The target is an Anaerostipes RNA polymerase sigma-70 region 2 domain-containing protein, or possibly one domain of it: MDRTAREQVFERLYNESYDEMLKYMKGVFYWDHQEAYDVLQEVYLTAFEKIEVLSEHENPIGWLKQTAKYKTYHVFERKHKINEILTDENLFALNKKFEDDYSGLLTTDLKNILTEDEYKLFYDFYIKGFSLNELAAFRKSTDQAVKSKLARIRRKARKQLFIFVMFG

The starting design is a 63-residue minibinder: PSVEELKKMVENPDLTDQDVAQIVFDLLELGVSPEEVLRIFNERSKSEKAKKAARIILRILFQ

Computed backbone of the complex, before any changes:
Amino acid sequence: MDRTAREQVFERLYNESYDEMLKYMKGVFYWDHQEAYDVLQEVYLTAFEKIEVLSEHENPIGWLKQTAKYKTYHVFERKHKINEILTDENLFALNKKFEDDYSGLLTTDLKNILTEDEYKLFYDFYIKGFSLNELAAFRKSTDQAVKSKLARIRRKARKQLFIFVMFG
Amino acid sequence: PSVEELKKMVENPDLTDQDVAQIVFDLLELGVSPEEVLRIFNERSKSEKAKKAARIILRILFQ
């Protein structure tokens, strides 16, 4: 796609989507509309960089909204230092009671983005309250291998939790 | 909502997990530390389910 065609496609997308996208972002950042403008600017910068992909996309406004969700999460993550390294400390320890299933906020959405094995490990650690050592024993693995796998799962769960709460 | 308004909301025994998560995020955005968020739930919540939900959310975010 030549430069003129790229710019024309982007300009049309921008003009057709801007009012809807701004309203969408102001709903998210109701307390600070400047954040809404900042995130929206980043969304459109990304859209321009990927305009060839967007020009053939079935739902470009949906793509813009999804991009906005991820940019908003990254703002939250940086602001609150959410990406800190998983620690060995049991800071928010749970009781090891296994009486009731937790079927709430994340469980349905996470089943759609985690493998069955990943979901079971997440559930056993974060909801049932098994320790890393117990999980390593159950899985015939090491504490470090379980910790590394949980760190990857945690990053997915954090993002999904945030998006569900702030955009659901 | 202010921190004091959010503390009063924590006392509602009928909070859903989504309500709990929203309160946690609102407190964090207002500058309340994760440890203080958990203390607020432990001290003011009338629901063991809500306390557990807050703890799970904070573990996911910070642990």
């Amino acid at each position: 796609m030549d430069r003129t065609a790229r710019e024309q496609v982007f300009e049309r997308l921008y003009n057709e989507s801007y009012d809807e996208m701004l309203k969408y972002m102001k709903g998210v950042f109701y307390w600070d509309h400047q954040e809404a403008y900042d995130v929206l600017q980043e969304v459109y910068l990304t859209a321009f960089e990927k305009i060839e992909v967007l020009s053939e996309h079935e739902n470009p406004i949906g793509w813009l909204k999804q991009t906005a969700k991820y940019k908003t999460y990254h703002v939250f993550e940086r602001k609150h230092k959410i990406n800190e390294i998983l620690t060995d400390e049991n800071l928010f320890a749970l009781n090891k009671k296994f009486e009731d299933d937790y079927s709430g906020l994340l469980t349905t959405d996470l089943k759609n983005i985690l493998t069955e094995d990943e979901y079971k490990l997440f559930y056993d650690f974060y909801i049932k309250g098994f320790s890393l050592n117990e999980l390593a024993a159950f899985r015939k693995s090491t504490d470090q291998a379980v910790k590394s796998k949980l760190a990857r799962i945690r990053r997915k769960a954090r993002k999904q939790l945030f998006i569900f709460v702030m955009f659901g | 909502p202010s921190v004091e308004e959010l503390k009063k909301m924590v006392e509602n025994p009928d909070l859903t997990d989504q309500d709990v998560a929203q309160i946690v995020f609102d407190l964090l955005e207002l500058g309340v530390s994760p440890e203080e968020v958990l203390r607020i739930f432990n001290e003011r919540s009338k629901s063991e389910k809500a306390k557990k939900a807050a703890r799970i959310i904070l573990r996911i975010l910070f642990q």

The site combines helices and loops. Binder helix 2 lies against target F76, H80, Y102 and the greasy stretch from L161 to V165, while helix 4 meets target F92, L94, Y126, I127 and R158. All structures and outcomes here are computational predictions, and none comes from an assay. Each candidate makes replacements in the best design so far and is compared with it.

Q: Binder D17 hydrogen-bonds to target Y102, and binder E29 forms a salt bridge with target K79 and a hydrogen bond with H80. What does D17Q+E29T do?

A: It is predicted to bind far worse, and no reliable pose emerges. Both negative charges go, and threonine is probably too short to reach glutamate's partners, but either replacement could be responsible.

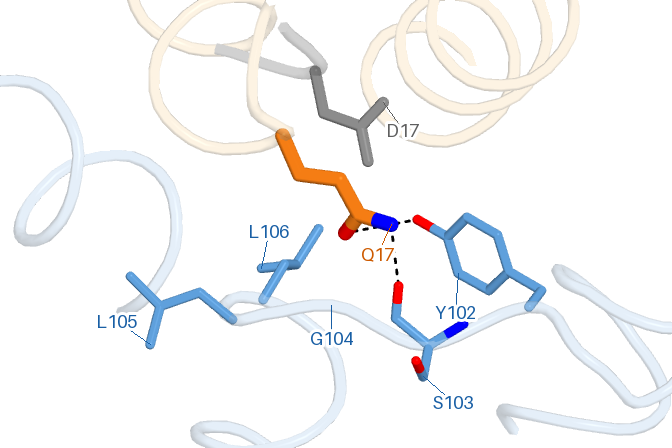
D17Q is shown near target Y102 and L105, with the old side chain gray, the new one orange and target residues blue. Dashes in these pictures mark polar contacts in a single prediction; some don't hold up in repeat predictions, and the text doesn't count them.

Q: In helix 4, binder R55 and R59 both rest on target F92 and L94 and hydrogen-bond to the target backbone. How does R55Y+R59P fare?

A: Predicted binding is much weaker, with no dependable placement. Proline is a natural suspect, since it disrupts helices and cannot donate arginine's hydrogen bonds, though tyrosine may contribute.

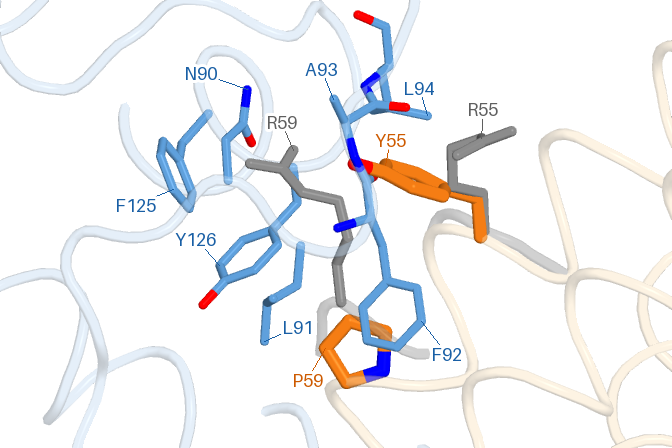
R55Y+R59P is overlaid on the earlier pose near target F92, L94 and Y126.

Q: Binder F62 only grazes target H80, I82, F92 and R158, while Q63 contacts target N90 and hydrogen-bonds to R154 and the E89 backbone. What follows from F62L+Q63E?

A: The pair is predicted to impair binding severely, leaving the pose uncertain. Glutamate cannot donate a hydrogen bond as glutamine does, and its charge may sit poorly near target E89. The smaller leucine could also matter.

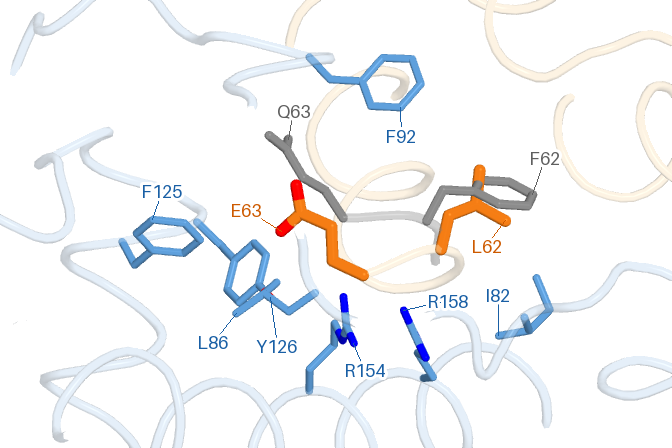
F62L+Q63E is overlaid on the earlier pose near target I82, F92 and R158.

Q: Binder A21 touches target V165, and binder F25 nestles among target F76, L161, F162 and V165. What about A21L+F25M?

A: This candidate is predicted to bind far more weakly and has no clear pose. Both positions stay hydrophobic, so shape may be the issue: leucine could crowd a tight spot, and methionine lacks a broad, rigid ring.

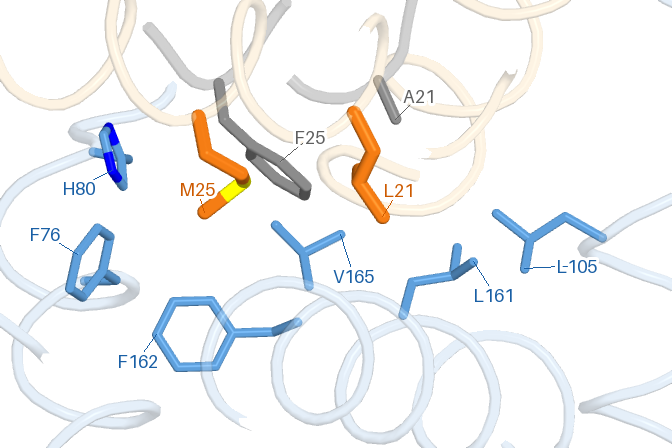
A21L+F25M is shown near target F76, L161, F162 and V165.

Q: Binder L28 brushes target F76 and H80. Binder L61 leans on target L161, and its backbone hydrogen-bonds to R158. What happens with L28I+L61E?

A: It is predicted to bind much worse, without a trustworthy pose. Putting a charge against a target leucine seems more costly than exchanging leucine for its isomer, although neither is tested alone.

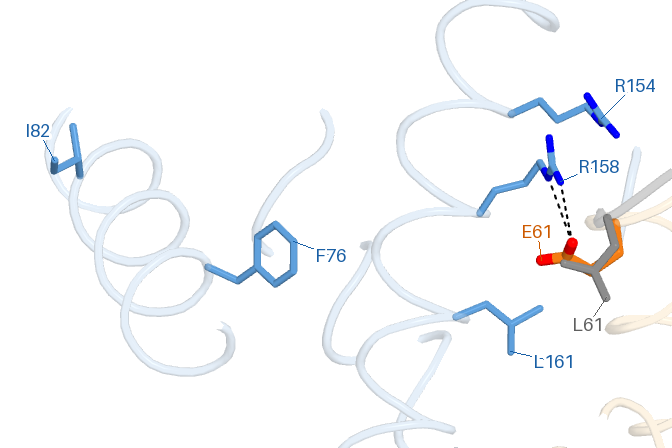
L61E is shown near target I82, R158 and L161.

Q: Binder D17 meets target Y102, and Q63 meets target E89, N90 and R154. How do two aromatic replacements, D17Y+Q63W, perform?

A: They are predicted to impair binding greatly, and the binder finds no convincing position. Large rings may fit poorly where smaller polar groups made hydrogen bonds. The starting design remains the best so far.

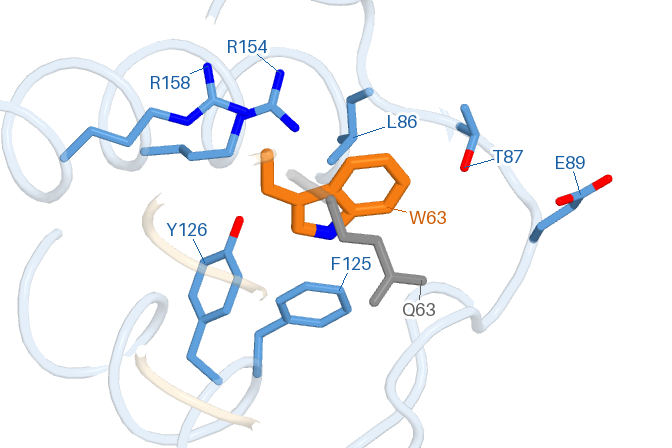
Q63W is overlaid on the earlier pose near target E89, R154 and R158.

Q: Binder Q18 rests on target F164, while R55 lies on target F92 and L94 and hydrogen-bonds to the A93 backbone. What does Q18H+R55L bring?

A: It is predicted to bind better and becomes the best design so far. H18 keeps the contact with target F164 and adds hydrogen bonds to the backbone of F164 and V165. L55 settles against target F98, as does binder K52, and binder R59 gains a hydrogen bond to the target K96 backbone.

In exchange, binder A21 moves from target V165 to F164, binder Q22 leaves V165, and binder E29 loses its hydrogen bond to H80. A polar ring at a helix end and a leucine against phenylalanine both make chemical sense, so either may supply the gain.

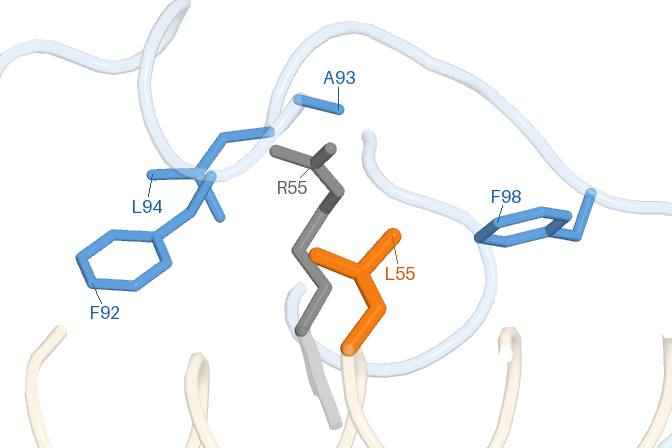
R55L is shown near target F92, A93, L94 and F98.

Q: With Q18H+R55L carried forward, binder A21 touches target F164, and I56 sits against target Y102 and I127. What is the effect of A21V+I56V?

A: Binding is predicted to be far weaker, and the pose is unresolved. Valine, like leucine earlier, may be too bulky at position 21, while at 56 it may leave a gap.

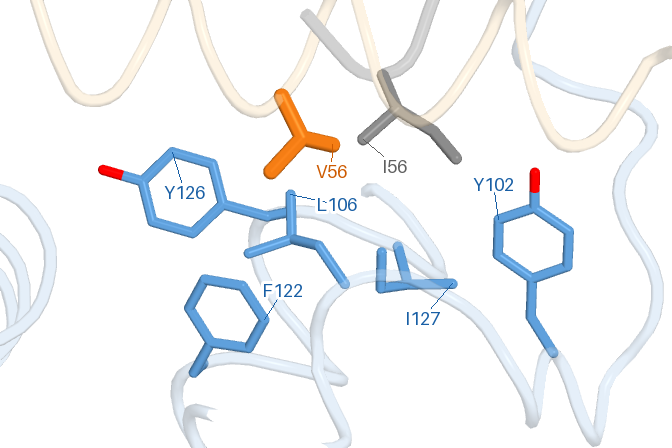
I56V is shown near target Y102, Y126 and I127.

Q: Binder H18 lies on target F164 and hydrogen-bonds to the backbone there and at V165, whereas binder E35 has no lasting target contact. How does H18F+E35Y compare?

A: It is predicted to bind far worse. F18 touches target F164, V165 and G168, Y35 skims target N90, and binder I56 gains target F98. Phenylalanine cannot make histidine's hydrogen bonds, however, and the extra packing may not repay their loss.

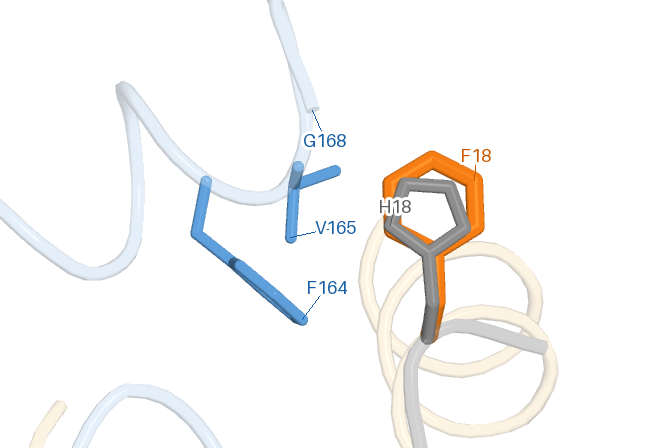
H18F is shown near target F164, V165 and G168.

Q: Binder P1 makes no regular contact with the target, and H18 engages target F164 and V165. Where does P1W+H18W lead?

A: The candidate is predicted to bind much more weakly, with no reliable arrangement. Tryptophan can donate a hydrogen bond, but its larger ring may not reach the backbone at histidine's angle. An effect of W1 cannot be excluded.

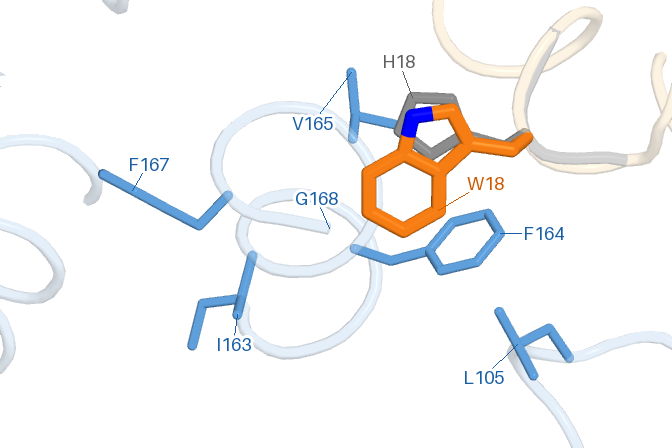
H18W is overlaid on the earlier pose near target F164, V165 and G168.

Q: Binder F25 is surrounded by target F76, L161, F162 and V165, while E35 has no consistent partner. What comes of F25E+E35K?

A: It is predicted to impair binding heavily and yields no credible pose. The likelier cause is glutamate, which would shed water to enter a hydrophobic patch and get little in return.

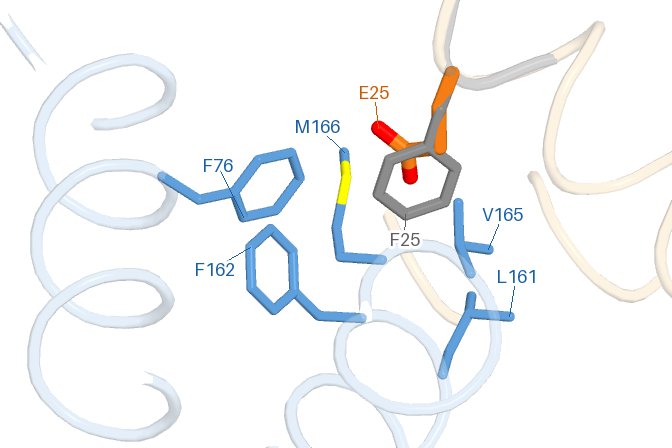
F25E is overlaid on the earlier pose near target F76, L161, F162 and V165.

Q: Binder E29 pairs with target K79, and E35 still has no stable contact. What does E29F+E35Y do?

A: It is predicted to bind far worse. Binder F29 reaches target W31, F76, F162 and M166, while Y35 only brushes target L86 and D88. Binder F25 gains target M166, and binder A21 leaves F164 to rejoin Q22 on target V165.

The lost salt bridge may outweigh this packing. E35Y also appears in another much weaker prediction, so it could share the blame.

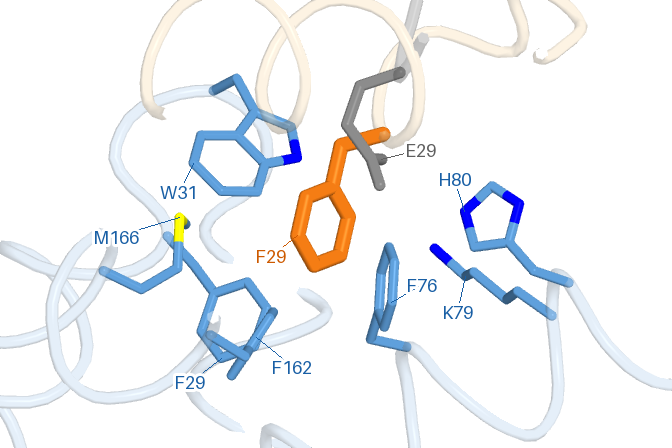
E29F is shown near target W31, F76, K79 and F162.

Q: Binder L55 rests on target F98, and Q63 now touches target L94 while its backbone hydrogen-bonds to R154. How does L55Y+Q63E fare?

A: Predicted binding is much worse, and the placement is unclear. Tyrosine may be too large at 55, or glutamate unwelcome at 63. Each has appeared in an earlier setback, but never alone.

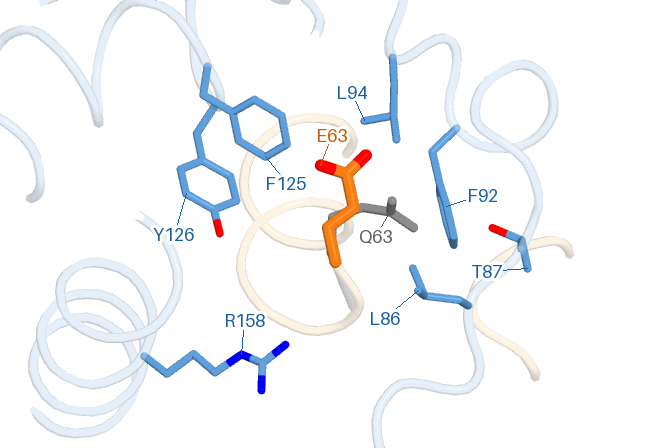
Q63E is overlaid on the earlier pose near target F92, L94 and R158.

Q: Binder F25 contacts target F76, L161, F162 and V165. Binder I60 sits among target F122, Y126, A157, R158 and L161. What happens with F25Y+I60N?

A: It is predicted to bind far more weakly, with no settled pose. Asparagine puts a polar amide into a largely hydrophobic pocket, plausibly a greater disturbance than adding a hydroxyl to the ring at 25.

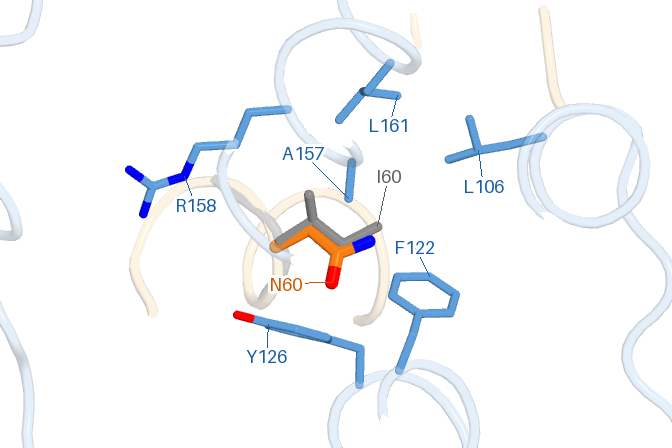
I60N is overlaid on the earlier pose near target F122, Y126, A157 and L161.

Q: Binder F25 has those same partners, and binder A53 scarcely reaches target Y102. What about F25Y+A53F?

A: The pair is predicted to improve binding and is carried forward. Y25 keeps target F76, L161 and V165, though not F162, and F53 packs against target Y102, L106 and F164. Binder E29 regains its hydrogen bond to target H80, and binder K49 now touches Y102.

F53 probably fills space that alanine left empty, although the replacements are not separated. Since tyrosine is tolerated at 25 here, I60N looks like the main problem in the previous candidate.

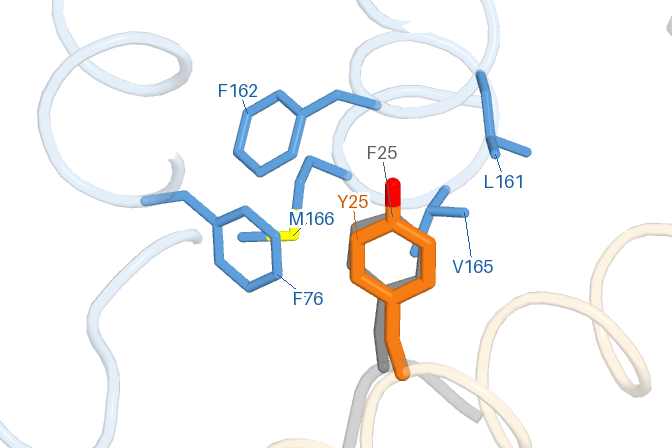
F25Y is shown near target F76, L161, F162 and V165.

Q: Binder K52 lies along target F98 and Y102 and forms a salt bridge with D100, while L55 touches target L94 and F98. What does K52F+L55R do?

A: It is predicted to bind far worse, and the binder shifts. F52 contacts target N95, F98, Y102 and I127, while R55 touches target L91 and hydrogen-bonds to N95 and the L86 backbone. The salt bridge goes, binder Y25 loses target F76, and binder E29 leaves target H80. The new contacts in helix 4 seem to come at the expense of helix 2.

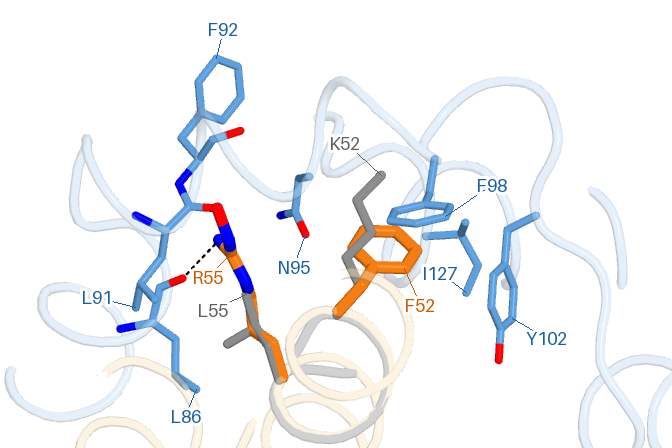
K52F+L55R is shown near target L91, N95, F98 and Y102, with the old binder overlaid on the new pose.

The best design overall carries Q18H+F25Y+A53F+R55L. It is predicted to bind far more tightly than the start, with a confidently modelled interface.

Its sequence is: PSVEELKKMVENPDLTDHDVAQIVYDLLELGVSPEEVLRIFNERSKSEKAKKFALIILRILFQ

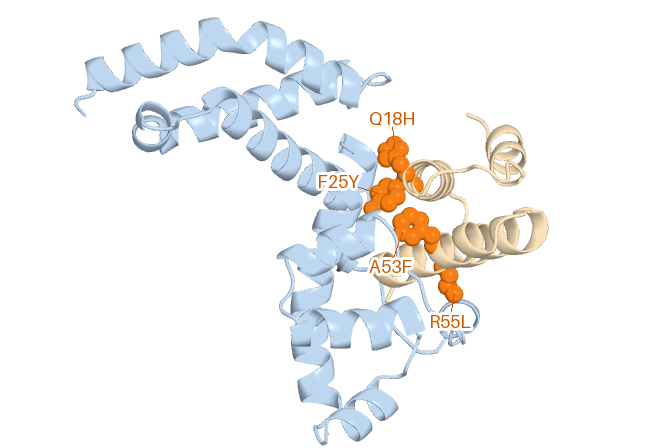
The final complex has the target in pale blue, the binder in pale orange and the side chains that differ from the start as orange spheres.

Because replacements come in pairs, preferences at single positions remain inferences. In helix 2, the predictions favor histidine at 18 for the target backbone around V165, a small residue at 21, an aromatic ring at 25 against target F76 and L161, and glutamate at 29 near target K79 and H80.

In helix 4, they favor lysine at 52 beside target D100, an aromatic ring at 53 between target Y102, L106 and F164, and leucine at 55 against target F98. Aliphatic side chains at 56, 60 and 61 cover target I127, F122 and L161, while arginine at 59 and the terminal glutamine at 63 supply hydrogen bonds.

The predictions argue against charged or strongly polar groups at 25, 60 and 61, proline within helix 4, and trading a hydrogen bond or salt bridge at 18, 29 or 52 for a larger hydrophobic ring.